# An antibody Fv against a DUF3006 protein

The target is a DUF3006 domain-containing protein from Marinilactibacillus, or possibly one domain of it. Its site consists of strands, adjoining loops and a little of one helix.

Target sequence: MKVVFESLENNLAKLVPDSKSDEIIVRKEMLPKGCKIGDVLEIEQSDKDAEVSVKILRSETKKRFQANKEKRQRLLKRKH

Starting binder: VH: QVQLQQSDAELVKPGASVKISCKASGYNTIYMDFHWVKQKPEQGLEWIGYIYLYNGNTKYNEKFKGKATLTADKSSSTAYMQLNSLTSEDSAVYFCKMDPTAYWGQGTTLTVSS VL: DIVMTQSQKFMSTSLGNRVSVTCKASQNIGDELAWFQQKPGQSPKTLIYSATSRFSGVPDRFTGSGSGTDFTLTINNVQSEDLAEYFCQQDYSLPLTFGGGTKLEIK

Here is the predicted structure of the unmutated complex.
Amino acid sequence: MKVVFESLENNLAKLVPDSKSDEIIVRKEMLPKGCKIGDVLEIEQSDKDAEVSVKILRSETKKRFQANKEKRQRLLKRKH
Amino acid sequence: QVQLQQSDAELVKPGASVKISCKASGYNTIYMDFHWVKQKPEQGLEWIGYIYLYNGNTKYNEKFKGKATLTADKSSSTAYMQLNSLTSEDSAVYFCKMDPTAYWGQGTTLTVSS
Amino acid sequence: DIVMTQSQKFMSTSLGNRVSVTCKASQNIGDELAWFQQKPGQSPKTLIYSATSRFSGVPDRFTGSGSGTDFTLTINNVQSEDLAEYFCQQDYSLPLTFGGGTKLEIK
């Protein structure tokens, strides 16, 4: 799904779909490194591993950190 | 402008179960974690667990395993918490919140009375 | 579990003063701390995230500082609407834990 990175507020990114679908809120950490407001992004969903990734639509395709997964993993790893 | 709307207050008898809802509106929030928090009058806040709306994955505070069950309906952007085998110790206000640090629902008061 | 300690349970001040609410973590949590305000009969509201960042709509008289184990919420120019209870929360590790709260009274 193609979206535009519209704004960042409270460490939450607002992504606007090409369609008339609802605007999407994600954590900033879910966005690829070097992402800027105004960039066109692609949200890739995998039903098999239940994971989501976001990439910048510029040139070569590249996997990035999945911010929600990474945050949960940090929390789980730091259990005491 | 995310808004979290929780279901209405509940008055129930000991031993019953209750299911509290938390509906997100304003934005598509399916890629966010939804947390549940307990607050008793004049007492602190306790974290119950979270659910990741996109895939339904959960984590629980060990204290609440067996007491609380978290579910979600991502098509309606709604998280649910079921509380089982209710006792007077479960009387509290229960909050949902999106993300560990962002938005809070208005709270749902649960009263368990003899 | 990470214990969050707010050593002051009650604080009293006058309009226009500056107050500081402290929160101590039982281990290093970096900057992964939030501050919440809860007025009587209301749900908590987020004031500060990531130790120092103001949530949108929060007046700049609220300032978060600290990192590691010692954190401070400073309220400058205290207003009557600041009558509330203030909680810290760590989001460094599960289970998420909260400070015991500090009730601010305005005399």
């Amino acid at each position: 799904m193609k979206v535009v990175f519209e704004s960042l507020e409270n460490n939450l990114a607002k992504l606007v779909p090409d369609s008339k679908s609802d605007e999407i809120i994600v954590r900033k950490e879910m966005l690829p490194k070097g992402c800027k407001i105004g960039d066109v992004l692609e949200i890739e969903q995998s039903d098999k591993d239940a994971e989501v990734s976001v990439k910048i639509l510029r040139s070569e395709t590249k996997k990035r950190f999945q911010a929600n997964k990474e945050k949960r993993q940090r929390l789980l790893k730091r259990k005491h | 402008q995310v808004q979290l709307q929780q279901s209405d207050a509940e008055l129930v008898k000991p031993g019953a179960s209750v299911k509290i809802s938390c509906k997100a509106s304003g934005y598509n929030t399916i890629y966010m974690d939804f947390h549940w928090v307990k607050q008793k009058p004049e007492q602190g806040l306790e974290w119950i667990g979270y659910i990741y709306l996109y895939n339904g994955n959960t984590k629980y505070n060990e204290k609440f395993k067996g007491k609380a069950t978290l579910t979600a309906d991502k098509s309606s952007s709604t998280a649910y918490m079921q509380l089982n085998s209710l006792t007077s110790e479960d009387s509290a206000v229960y909050f949902c919140k999106m993300d560990p640090t962002a938005y809070w629902g208005q709270g749902t008061t649960l009263t368990v009375s003899s | 579990d990470i214990v969050m300690t707010q050593s002051q349970k009650f604080m009293s001040t006058s309009l226009g003063n500056r107050v500081s609410v402290t929160c101590k973590a039982s281990q290093n949590i970096g900057d992964e701390l939030a501050w919440f305000q809860q007025k009587p009969g209301q749900s908590p509201k987020t004031l500060i995230y990531s130790a120092t960042s103001r949530f949108s709509g929060v007046p700049d008289r609220f300032t978060g500082s600290g990192s590691g184990t010692d954190f401070t919420l400073t309220i400058n120019n205290v207003q009557s609407e600041d009558l509330a209870e203030y909680f810290c929360q760590q989001d460094y590790s599960l289970p998420l834990t909260f400070g015991g709260g500090t009730k601010l009274e305005i005399k």

Binder residues are marked VH or VL and numbered sequentially along each chain, not by an antibody scheme. All structures and effects here come from comparing computed models, not from measurement. Each mutant is compared with the reference, the best design so far.

## CDR-H2, CDR-H1 and the light chain

Problem: Does mutating VH tyrosine 52 to isoleucine and VL leucine 96 to phenylalanine make the binder stickier?

Solution: No, it is predicted to be far less sticky. VH Tyr52 only grazes target Val52, and VL Leu96 has no steady contact, yet the mutant cannot be placed confidently. The contacts do not explain this.

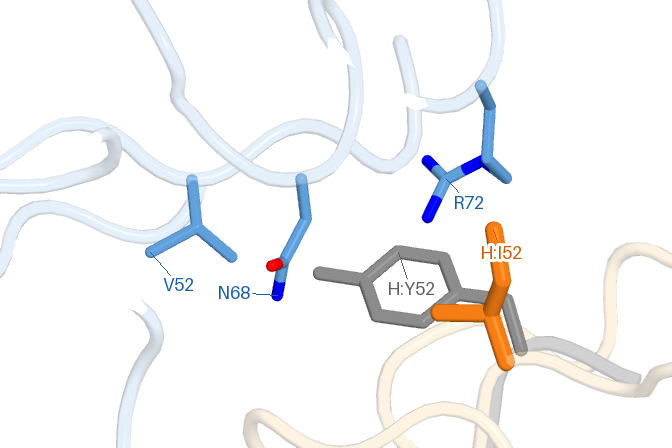
VH tyrosine 52 to isoleucine on the reference pose near target Val52, Asn68 and Arg72, with the old side chain gray, the new orange and the target blue. These views use one predicted model apiece and draw its polar contacts as dashes; some don't hold up in repeat predictions, and the text doesn't count them.

Problem: Does VL phenylalanine 55 to aspartate reduce binding?

Solution: Yes, predicted binding falls. The CDR-L2 ring rests against target Asn10, whereas the mutant has no reliable pose. A short, charged side chain probably replaces that packing poorly.

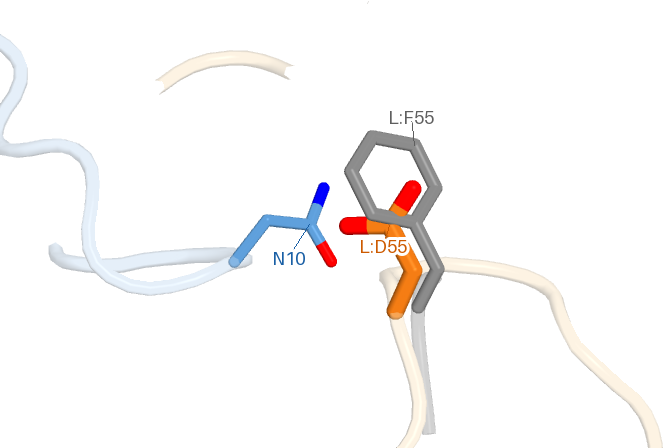
VL phenylalanine 55 to aspartate on the reference pose, beside target Asn10.

Problem: After VH asparagine 28 to valine and VL serine 93 to valine, how well does the binder bind?

Solution: Much less well, the model predicts, and its placement becomes uncertain. In CDR-H1, VH Asn28 makes backbone-to-backbone hydrogen bonds with target Glu23 and Ile25 and packs against Ile24. Branched valine might distort this pairing. VL Ser93 has no steady contact, but its mutation could also contribute.

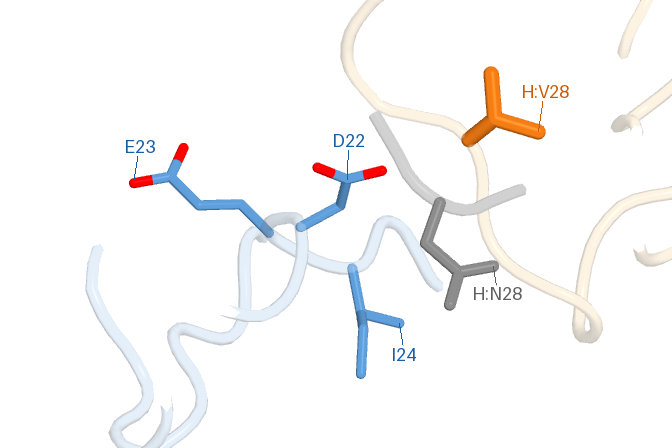
VH asparagine 28 to valine on the reference pose, near target Asp22, Glu23 and Ile24.

Problem: Do VL phenylalanine 55 to histidine and VL aspartate 91 to glutamate leave binding intact?

Solution: No, predicted binding is severely impaired, with no dependable pose. Histidine puts a more polar ring where VL Phe55 meets target Asn10, and glutamate lengthens an acid that has no steady contact. Either could be responsible.

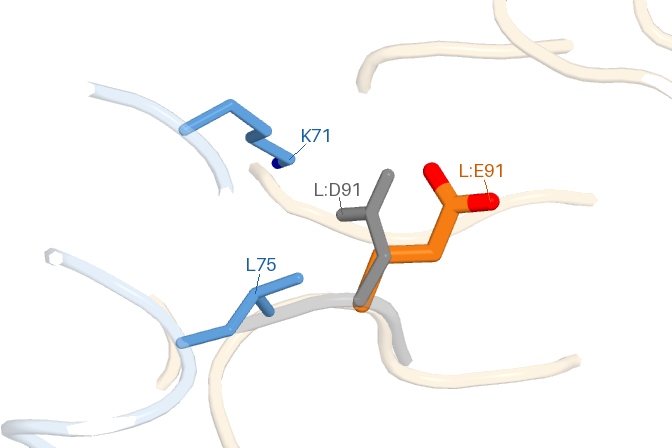
VL aspartate 91 to glutamate on the reference pose, near target Lys71 and Leu75.

## CDR-H3, CDR-H2 and the light-chain loops

Problem: Does VH tyrosine 103 to histidine loosen the hold on the target?

Solution: Yes, the predicted hold is greatly reduced. This CDR-H3 tyrosine lies against target Leu12, and without it no convincing complex emerges. Smaller, more polar histidine probably covers the leucine poorly.

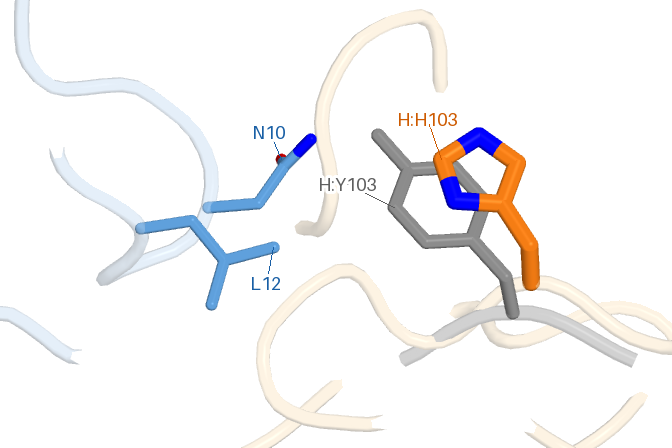
VH tyrosine 103 to histidine on the reference pose, near target Asn10 and Leu12.

Problem: How do VH tyrosine 54 to phenylalanine and VL phenylalanine 55 to isoleucine change affinity?

Solution: They sharply lower predicted affinity and leave the pose unresolved. VH Tyr54, which packs against target Gln45, Ala50 and Val52, loses only its hydroxyl. The VL mutation swaps the flat ring beside target Asn10 for a branched chain. This mutant cannot separate their effects.

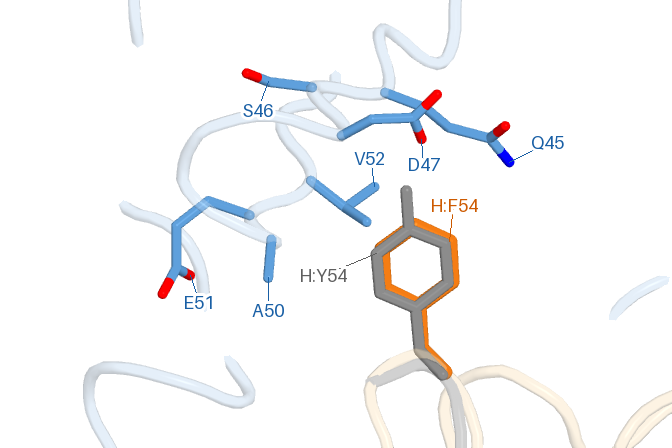
VH tyrosine 54 to phenylalanine on the reference pose, near target Gln45, Ala50 and Val52.

Problem: Do VH tyrosine 52 to arginine and VL serine 56 to arginine make the binder stickier?

Solution: No, it is expected to be far less sticky, and no pose is trustworthy. VL Ser56 hydrogen-bonds to target Glu9 and Asn10, a close fit that arginine may disrupt despite complementing the glutamate's charge. Losing VH Tyr52, near target Val52, may also matter.

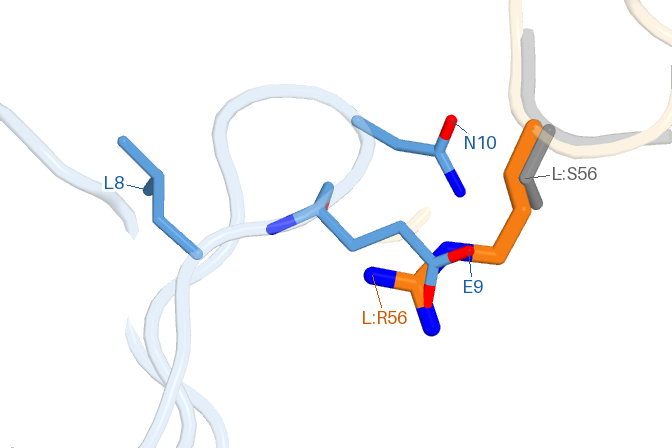
VL serine 56 to arginine on the reference pose, near target Leu8, Glu9 and Asn10.

Problem: Do VH alanine 102 to leucine and VL phenylalanine 55 to methionine reduce binding?

Solution: No, they increase predicted binding, and this mutant becomes the reference. VH Leu102 packs against target Leu12, which alanine hardly reaches, while VL Met55 keeps the contact with Asn10. VH Thr29 now meets target Ile25, and VH Tyr103 gains a hydrogen bond to Asn10 as VL Ser56 loses one. Better hydrophobic coverage is a plausible cause, though neither mutation is tested alone.

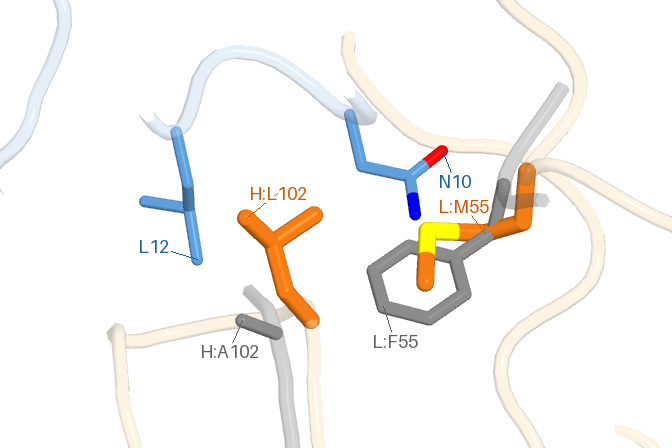
VH alanine 102 to leucine and VL phenylalanine 55 to methionine, with target Asn10 and Leu12.

Problem: After VL aspartate 91 to serine, how well does the binder bind?

Solution: Better, by prediction, so the mutation joins the reference. Neither residue contacts the target steadily, but VH Asp33 gains a salt bridge with target Arg27. The benefit seems indirect, perhaps because removing a negative charge lets the binder's loops settle differently.

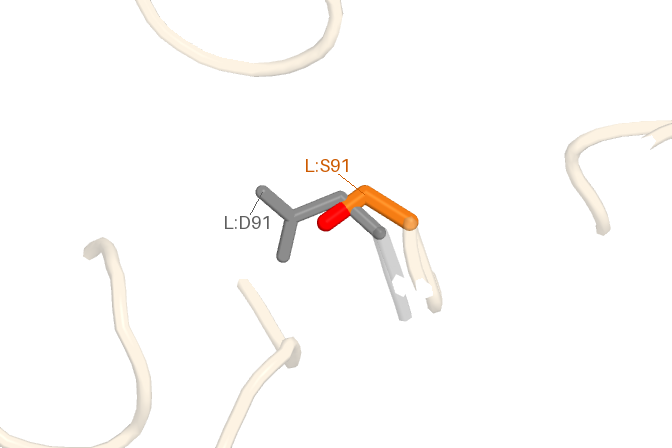
VL aspartate 91 to serine, with no target residue close enough to draw.

## The heavy-chain loops and CDR-L2

Problem: Does VH threonine 29 to valine leave binding intact?

Solution: Yes, predicted binding is essentially untouched, and the reference stays. Valine resembles threonine in shape and also packs against target Ile25. VH Tyr27 loses its hydrogen bond and packing with target Lys14, at no evident net cost.

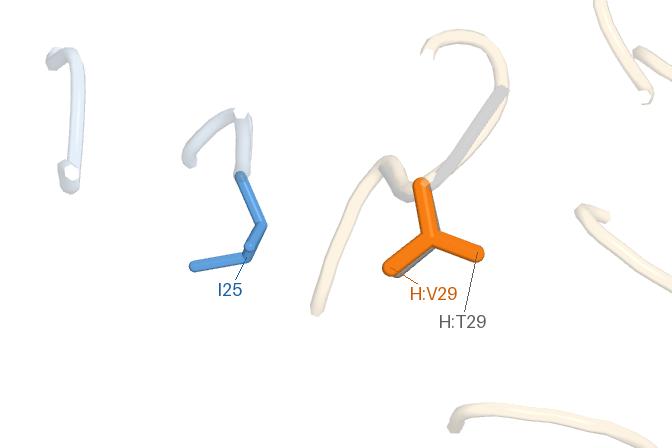
VH threonine 29 to valine, beside target Ile25.

Problem: Do VH proline 100 to alanine and VL methionine 55 to phenylalanine loosen the hold?

Solution: No, the modelled hold is about the same, and neither mutation is kept. Alanine gives up proline's glancing contact with target Arg27, while phenylalanine meets Asn10 as methionine does. Hydrogen bonds from VH Tyr27 to target Lys14 and VH Tyr103 to Asn10 disappear, so both seem dispensable here.

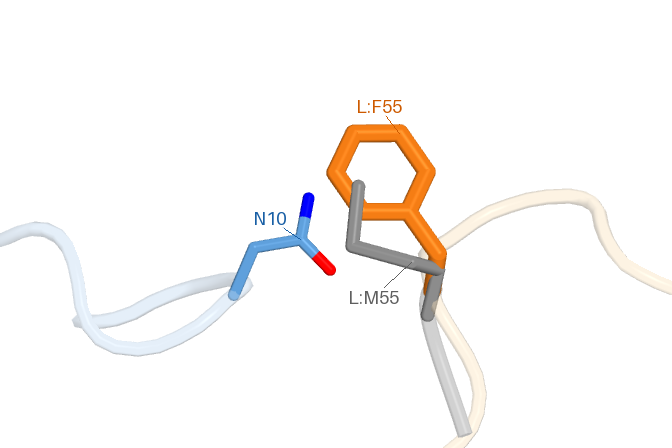
VL methionine 55 to phenylalanine, beside target Asn10.

Problem: How do VH tyrosine 54 to phenylalanine and VH asparagine 55 to serine change affinity?

Solution: They raise predicted affinity, and both enter the reference. VH Phe54 retains the packing against target Gln45, Glu51 and Val52 and adds Ala50. VH Asn55 has no steady contact by this stage, and serine just brushes Ala50. The smaller neighbor may let the ring settle, though credit belongs to the pair. The earlier loss with VH Phe54 may therefore reflect VL Ile55 or the different background.

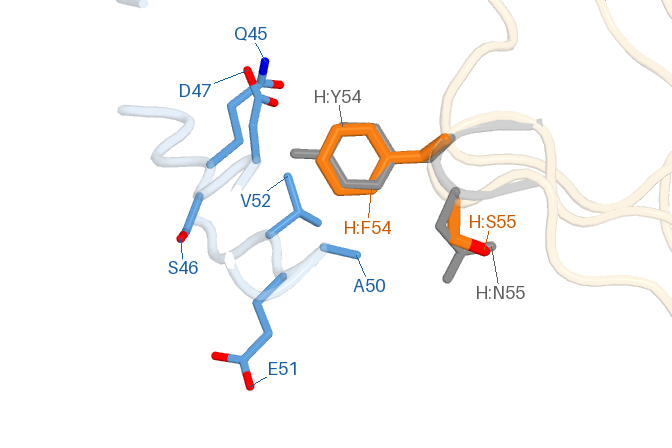
VH tyrosine 54 to phenylalanine and asparagine 55 to serine, near target Gln45, Ala50, Glu51 and Val52.

Problem: Do VH tyrosine 31 to arginine and VH phenylalanine 54 to arginine make the binder stickier?

Solution: No, it is predicted to be far less sticky, with no assured pose. VH Tyr31 covers target Ile24, Val26, Met30 and Val52 and hydrogen-bonds to Gln45, while VH Phe54 also covers Val52. Two charged side chains probably suit this largely hydrophobic patch poorly.

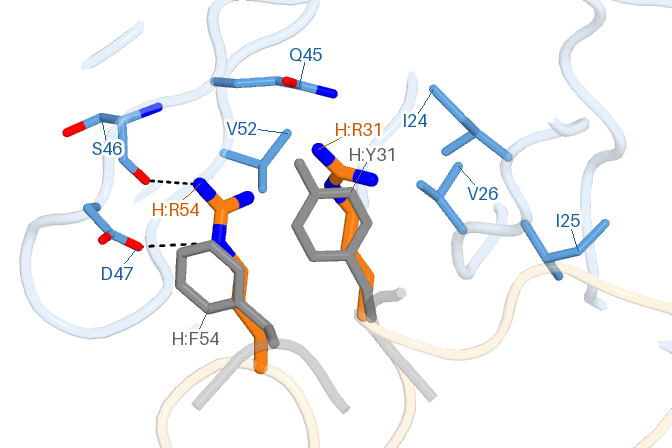
VH tyrosine 31 and phenylalanine 54 to arginine, near target Ile24, Val26, Gln45 and Val52.

Problem: Do VH methionine 32 to tyrosine and VH serine 55 to tyrosine reduce binding?

Solution: Yes, predicted binding drops steeply, and the model cannot settle on a complex. Flexible VH Met32 fits against target Leu12, Ile25, Val26 and Arg27, while VH Ser55 only skims Ala50. A bulky ring could crowd either spot.

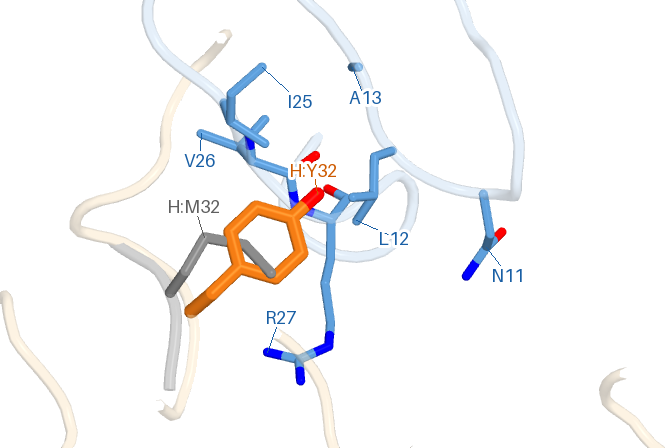
VH methionine 32 to tyrosine on the reference pose, near target Leu12, Ile25, Val26 and Arg27.

Problem: After VH serine 55 to asparagine and VH leucine 102 to isoleucine, how well does the binder bind?

Solution: Less well, by prediction, so the reference stays. Asparagine packs against target Ala50 and hydrogen-bonds to its backbone. However, isoleucine only grazes target Asn10 and Leu12, and VH Thr29 loses contact with Ile25. The lost packing may outweigh the added bond, although the mutations are not separated.

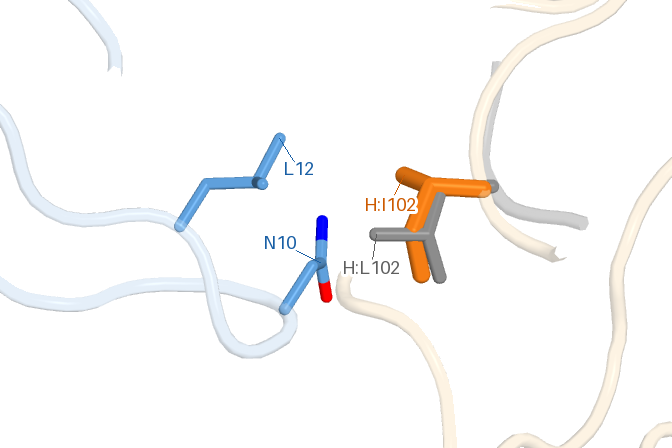
VH leucine 102 to isoleucine, near target Asn10 and Leu12.

## The whole interface

The best design carries VH Phe54, Ser55 and Leu102 with VL Met55 and Ser91. Its interface is confidently modelled, and it is predicted to bind far better than the starting binder.

Final binder: VH: QVQLQQSDAELVKPGASVKISCKASGYNTIYMDFHWVKQKPEQGLEWIGYIYLFSGNTKYNEKFKGKATLTADKSSSTAYMQLNSLTSEDSAVYFCKMDPTLYWGQGTTLTVSS VL: DIVMTQSQKFMSTSLGNRVSVTCKASQNIGDELAWFQQKPGQSPKTLIYSATSRMSGVPDRFTGSGSGTDFTLTINNVQSEDLAEYFCQQSYSLPLTFGGGTKLEIK

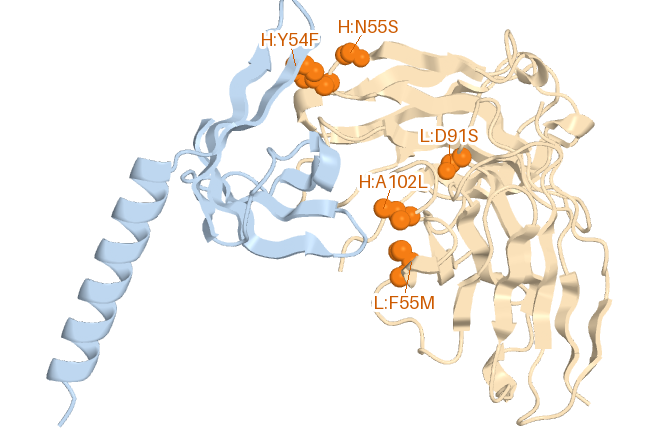
The final complex, with the target pale blue, the binder pale orange and the mutated side chains as orange spheres.

The predictions favor keeping VH Asn28 paired with the target's Glu23–Ile25 backbone, aromatic rings at VH 31 and 54 around target Val52, and flexible VH Met32 between Leu12 and Arg27. They favor VH Leu102 and Tyr103 over target Leu12, methionine or phenylalanine at VL 55 against Asn10, and small, polar VL Ser56 beside Glu9. VH Asp33 and Asp99 complement target Arg27, while serine suits VL 91 and, alongside Phe54, VH 55.

They disfavor aspartate at VL 55 and histidine at VH 103. On the weaker evidence of paired mutations, they also discourage replacing VH Tyr52, putting charge on the hydrophobic patch, adding bulk at VH 32 or 55, and using isoleucine at VH 102 or VL 55.